# Shaping a minibinder against a bacterial PaaI family thioesterase

The target is a bacterial PaaI family thioesterase: MIPLETLQRMLDPLLPGLMGVKLTVLEPERVLGELTVRPDLCTAGGILHGGSYMAFADTLGAVGTVINMSDGKRTTTTDSSTKFIGSARVGTVVTGECVALHRGRTTMVWQTSIRNAQGKLCAVVTQTQLIMDAAA

The starting design is a 94-residue minibinder: SKNWKTKKQKGKVKDADGKLKDADLIVDSYYNPKTNTVNLLVTVEKFDDDDDKDKKKVSMMGEAPASDGKAKAKAVASRDKKYSYDLDIPDYLQ

This is the structural model for those sequences.
């Protein structure tokens, strides 16, 4: 399995790195990460933006797929559904726990629960990852 | 599986103008024995002439058949598209 630090270095120059997504656990069925709620990730009201939750969860589901898919494959998100439940204040850290609901040859389905610094649920995201052959 | 290697090394990174810059590098490589290919991720830990105050993440990616003797890693789909690095595959795989 790809080392956590190597995968973090792949993300760092891309959107997840721009946001500050940090991977903390990589397991075949479970990916954990953290995101510091910077002001530029927030609504005007100083809470984590709905789009930031979505991008954070999308990252974790893509990582879960990458660590499970066969070598030489590519993946893309084909469906994502978010329930926004609670809020996370600027200056705090949210945690994401991404668990596999399905790990197939051509699709994988992930559910990510994002919690605030008090441990309260703020968002639940389900997403489908399509697995494709790499372009020639 | 565990075919990934990580090596810290000094090296020269080419910028968009073709100038070589000395840097401390982290080279991640994956050798796929089924296809006899090498995949590269080259991360600049720091440039020798840079101040740490304004560090930017610079990474370059590449893929080559192991038989080519060299692989090129280029910044692709990233904020730092202007950098590249050449790896001598036989020396690295030793």

The site centres on the target's N-terminal region: I2 and P3 in a loop, T6, R9 and M10 on a helix, and P13 just beyond it, with D71 joining from another loop. The binder meets it with four strands. Binder W4 lies against target I2, P3, T6 and M10, while binder I26, D28, L41 and T43 gather around target R9. Binder Y30 hydrogen-bonds to target D71, and binder S59 and S78 rest on target P13.

All structures and outcomes here come from computation, and none from measurement. Each step makes one or more substitutions in the running best and is compared with it. Substitutions always refer to the binder.

## The strands facing target R9

What happens when I26D puts a negative charge on the second strand? It is expected to hurt badly. Binder I26 lies against target R9, and with aspartate there the binder can no longer be placed reliably. An acid might seem a natural partner for arginine, but arginine also has a hydrocarbon stem, which isoleucine probably suits better. Aspartate is also a poor strand former. The starting design remains the running best.

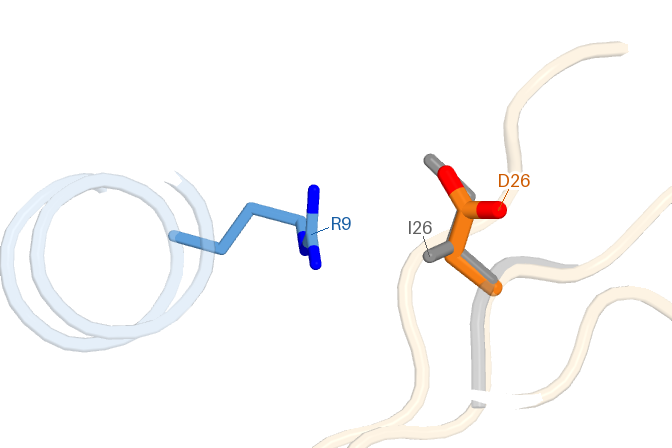
I26D beside target R9, with the old side chain in gray, the new one in orange and the target in blue. These views use one predicted model apiece and draw its polar contacts as dashes; only those that persist from model to model count as bonds in the text.

Do the loop substitutions K57R and S78I make a difference? They are expected to leave things about the same, and are not kept. Binder K57 grazes target P13, while the arginine grazes target D12 instead. At binder position 78, serine and isoleucine both rest on target P13, so the extra hydrophobic bulk finds no new partner.

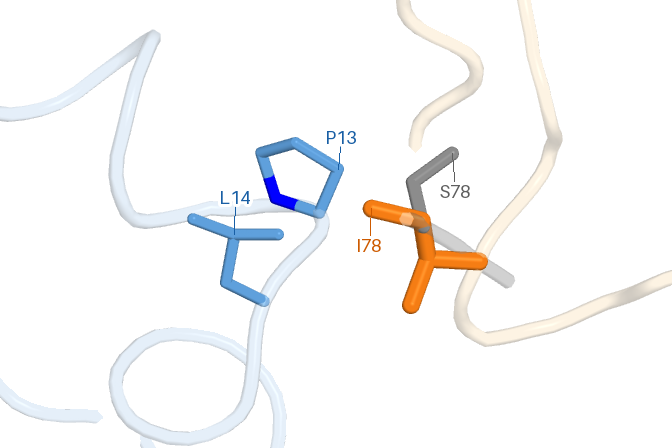
S78I with target P13 and L14.

How does the design respond to T6Y on the first strand together with L41T on the third? The pair is expected to hurt, and is dropped. Binder T6 only brushes target T6 and R9, whereas binder L41 sits against target R9 and M10. The variant has no dependable binding arrangement. Threonine may cover that patch less well than leucine, or the tyrosine may crowd the helix, but this step cannot separate the two.

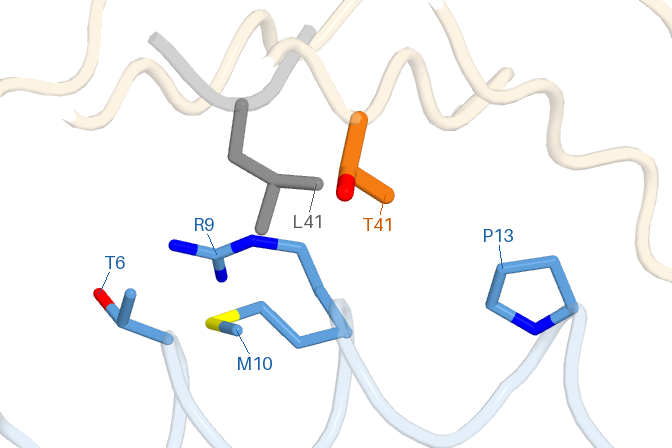
L41T with target T6, R9, M10 and P13.

What about I26Q, paired with S59L on the fourth strand? This is expected to hurt severely, so the running best stands. Before the change, binder I26 touches target R9 and binder S59 touches target P13; afterwards the binder's position is uncertain. A second polar replacement at position 26 fits the idea that it needs a hydrophobic side chain, although the larger leucine at 59 could also be responsible.

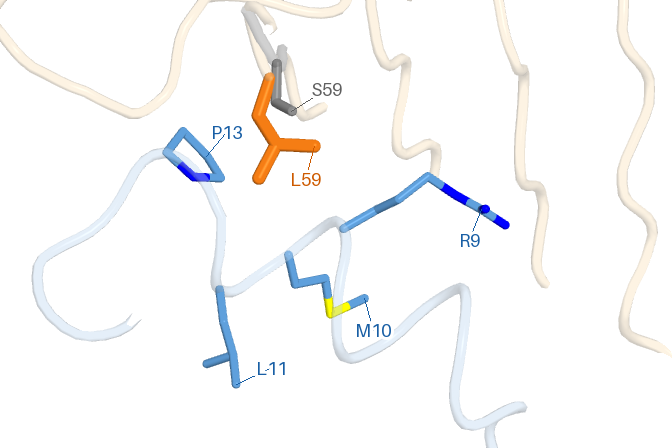
S59L, overlaid on the earlier design's pose, with target R9, M10, L11 and P13.

What does L41F do on its own? It is expected to help, and becomes the running best. Like leucine, phenylalanine lies against target R9 and M10, although binder T43 now loses its contact with target R9. The gain plausibly comes from a better fit to the same partners, since a flat aromatic ring pairs well with both arginine and methionine.

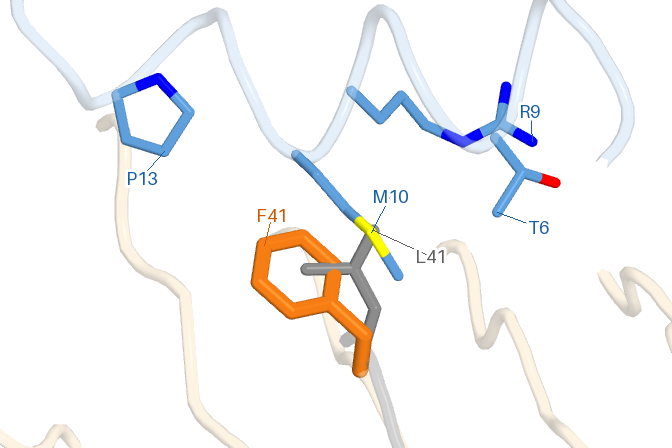
L41F with target T6, R9, M10 and P13.

With binder F41 in place, how do T6Y and I26D fare together? They are expected to hurt, and neither is retained. In the running best, binder T6 now hydrogen-bonds to target T6, and binder I26 still leans on target R9. The variant replaces both side chains, and no trustworthy placement emerges. That agrees with the earlier I26D result, while the tyrosine's share remains unknown.

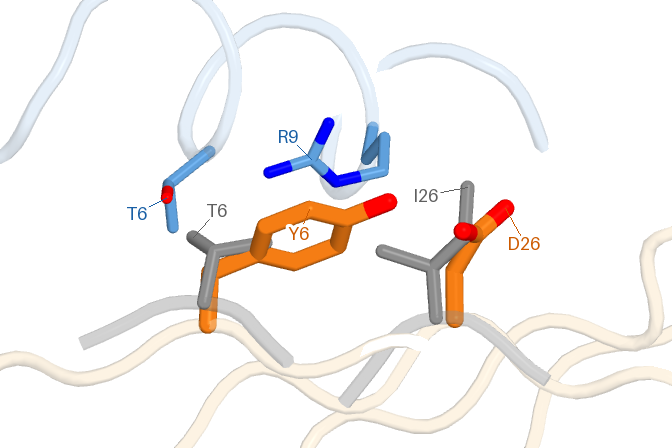
T6Y and I26D with target T6 and R9.

## Around the target's N-terminus and M10

What follows from N39F on the third strand and D54K in a loop? Together they are expected to help, and both enter the running best. Binder N39 has no lasting contact with the target, but F39 settles against target M10, which binder W4 stops touching. Position 54 makes no stable contact with either charge. Hydrophobic cover for the methionine is the likelier explanation, though an indirect effect of the lysine cannot be excluded.

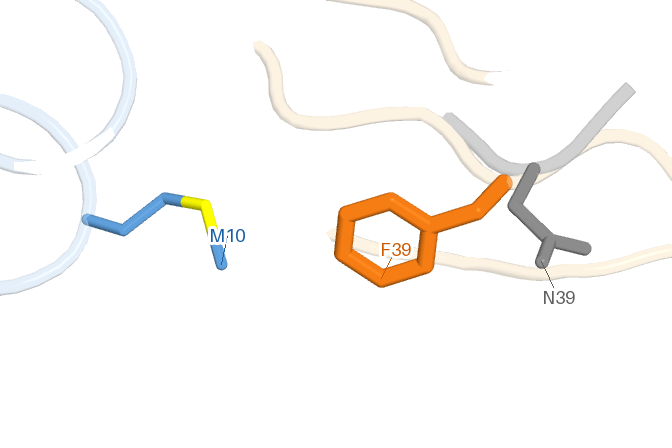
N39F with target M10.

How do W4V on the first strand and R79M in a loop affect the design? They are expected to hurt greatly, leave the binder without a reliable placement, and are discarded. Binder W4 spans target I2, P3 and T6, a surface that valine is probably too small to cover. Binder R79 touches target L18 and the backbone of target D12 in the starting design, but has no persistent contact in the running best. Suspicion therefore falls mainly on the loss of tryptophan.

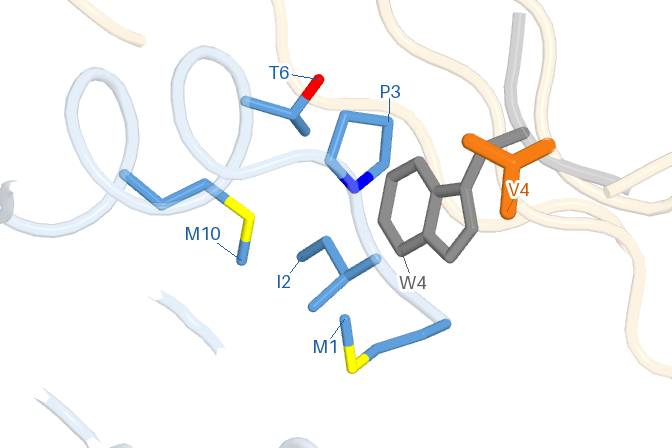
W4V, overlaid on the earlier design's pose, with target M1, I2, P3, T6 and M10.

And if position 4 stays aromatic, with W4Y alone? This too is expected to hurt badly, so tryptophan stays. Its contacts with target I2, P3 and T6 give way to an uncertain arrangement. Because nothing else changes, the result belongs to this position. An aromatic ring is apparently not enough, and the breadth of tryptophan's fused rings may be what this surface needs.

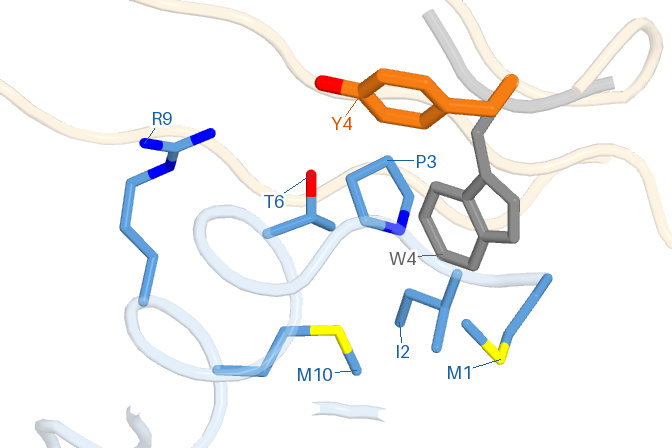
W4Y, overlaid on the earlier design's pose, with target M1, I2, P3, T6, R9 and M10.

What if F41L and K54D restore two starting residues? The reversal is expected to hurt, and is not adopted. Binder F41 by now reaches target P13 as well as R9 and M10, whereas leucine reaches only R9 and M10. Binder W4 regains target M10, and position 54 still has no regular partner. The shorter reach of leucine is a reasonable explanation, consistent with L41F on its own.

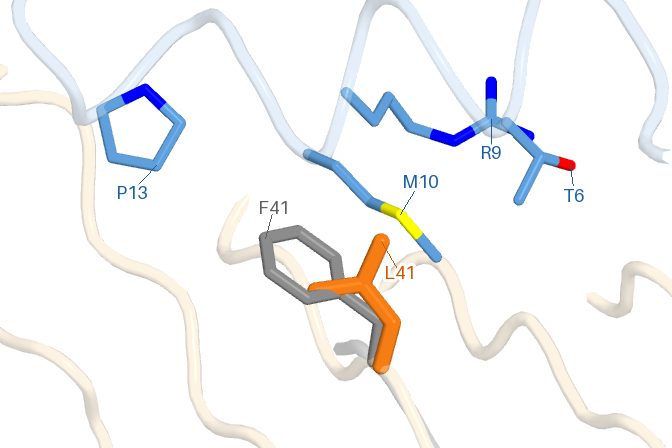
F41L with target T6, R9, M10 and P13.

Suppose instead that F39N and F41L are made together: what then? This is expected to hurt severely, and both phenylalanines stay in the running best. Binder position 39 lets go of target M10, and position 41 of target P13. The binder shifts, losing the hydrogen bond between its T6 and target T6, while its K2 meets target D71 and its W4 returns to target M10. The larger setback than in the previous step suggests that the two rings both help seat the binder, although these variants also differ at position 54.

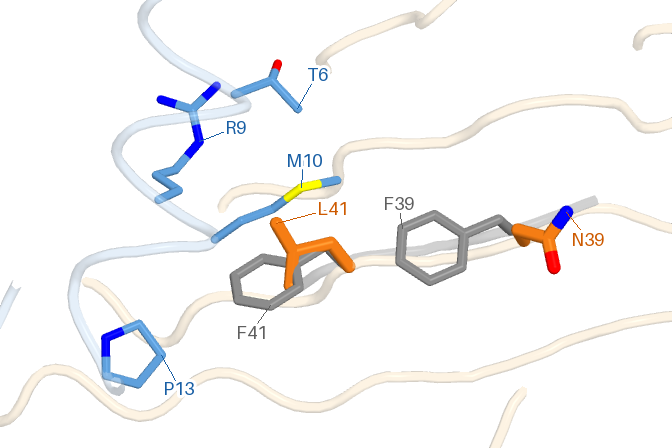
F41L and F39N with target T6, R9, M10 and P13.

## The binder's loops and second strand

What comes of the loop substitutions D50E and A77N? They are expected to help, and both are carried forward. Binder position 50 has no stable target contact before or after, and position 77 only skims target P13 as either alanine or asparagine. The contacts do not explain the gain, and neither substitution can take the credit alone.

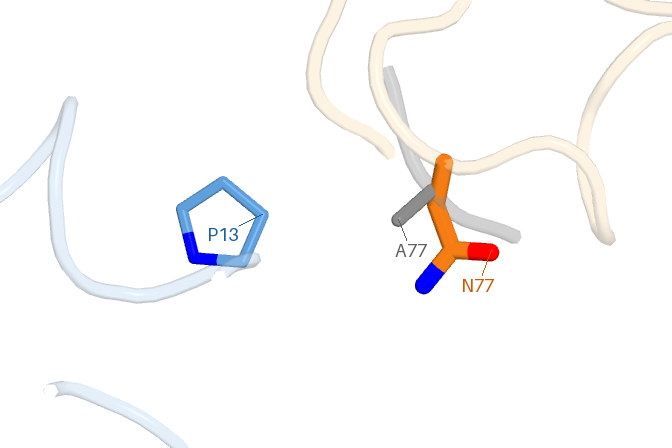
A77N with target P13.

How does D28A play out on the second strand? It is expected to hurt greatly, and is rejected. Binder D28 rests against target T6, hydrogen-bonds to it and forms a salt bridge with target R9. Alanine can make neither polar interaction, and the binder's placement becomes unreliable. Compare position 26, where adding aspartate is unfavorable: a negative charge seems useful only where it is positioned to meet the arginine's charged tip.

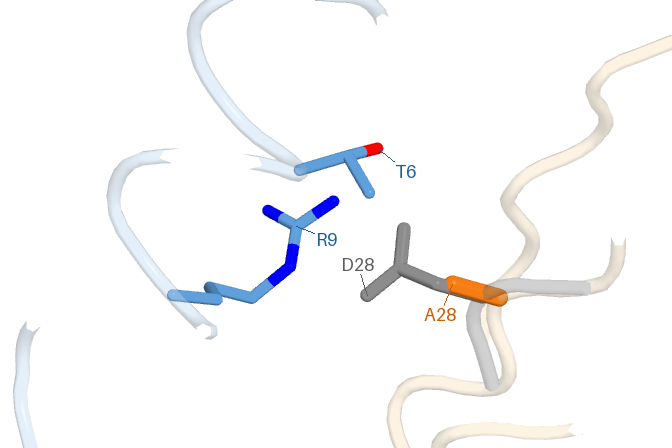
D28A, overlaid on the earlier design's pose, with target T6 and R9.

What is the effect of K82G, in a loop near the binder's C-terminus? It is expected to help, and joins the running best. Neither lysine nor glycine holds a contact with the target, but binder N77 gains a hydrogen bond to the backbone of target P13. Glycine allows backbone shapes that other residues resist, so it may let the loop bring that asparagine into position.

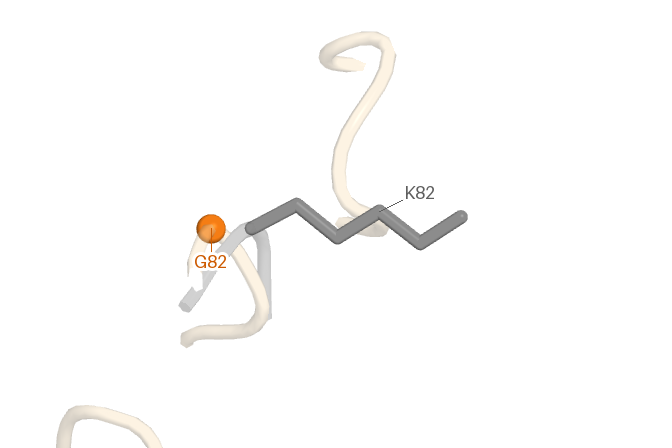
K82G, with no target residue near enough to be drawn.

What happens with I26L and D28V, which leave both positions hydrophobic? The combination is expected to hurt badly, and is set aside. Binder I26 and D28 both engage target R9, with D28 also bonding to target T6, whereas the variant cannot be placed with any certainty. Losing the carboxylate could account for this, as with D28A, so whether leucine is acceptable at 26 remains open.

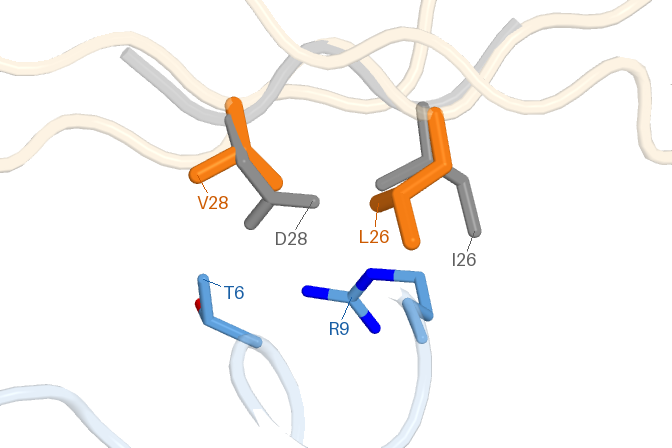
D28V and I26L, overlaid on the earlier design's pose, with target T6 and R9.

Do P33K in a loop and M60L on the fourth strand change the picture? They are expected to make little difference, and the running best stays as it is. Neither position has a lasting target contact before or after. Elsewhere, binder S1 gains a hydrogen bond to the backbone of target M1, and binder W4 touches target M10 again. Added contacts do not always mean a better design.

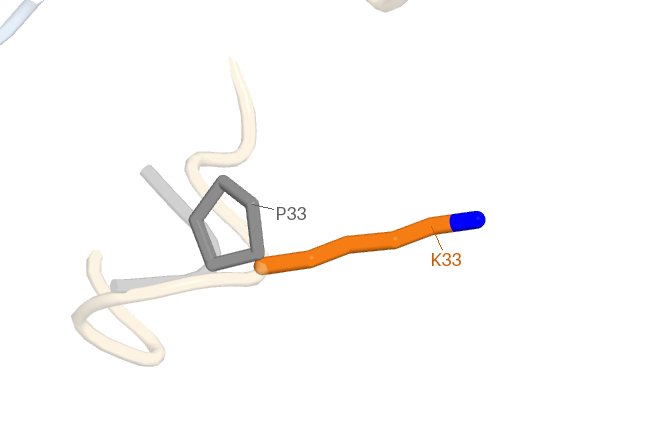
P33K, with no target residue near enough to be drawn.

## The whole interface

The best design overall carries N39F, L41F, D50E, D54K, A77N and K82G. Together they are expected to help greatly relative to the start, and the interface is predicted with confidence.

Its sequence is: SKNWKTKKQKGKVKDADGKLKDADLIVDSYYNPKTNTVFLFVTVEKFDDEDDKKKKKVSMMGEAPASDGKAKAKAVNSRDKGYSYDLDIPDYLQ

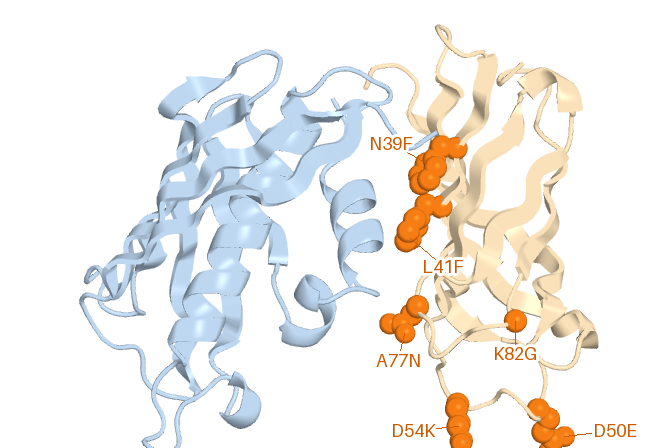
The final complex, with the target in pale blue, the binder in pale orange and the side chains that differ from the start as orange spheres.

Against this target, the predictions favor broad aromatic side chains around a well-placed acid. Binder W4 covers target I2, P3 and T6, binder F39 covers target M10, and binder F41 spans target R9, M10 and P13. Binder D28 supplies the salt bridge to target R9 and a hydrogen bond to target T6, with the hydrophobic binder I26 alongside that arginine.

At the edges, the favored design has hydrogen bonds from binder T6 to target T6, binder Y30 to target D71, and binder N77 to the backbone of target P13, the last perhaps assisted by glycine at 82. Binder S59 and V76 also rest on target P13. None of these contacting edge residues is changed alone, so their requirements are less certain.

The predictions argue against shrinking binder W4, even to tyrosine, making position 26 polar, removing the acid at 28, or giving up the rings at 39 and 41.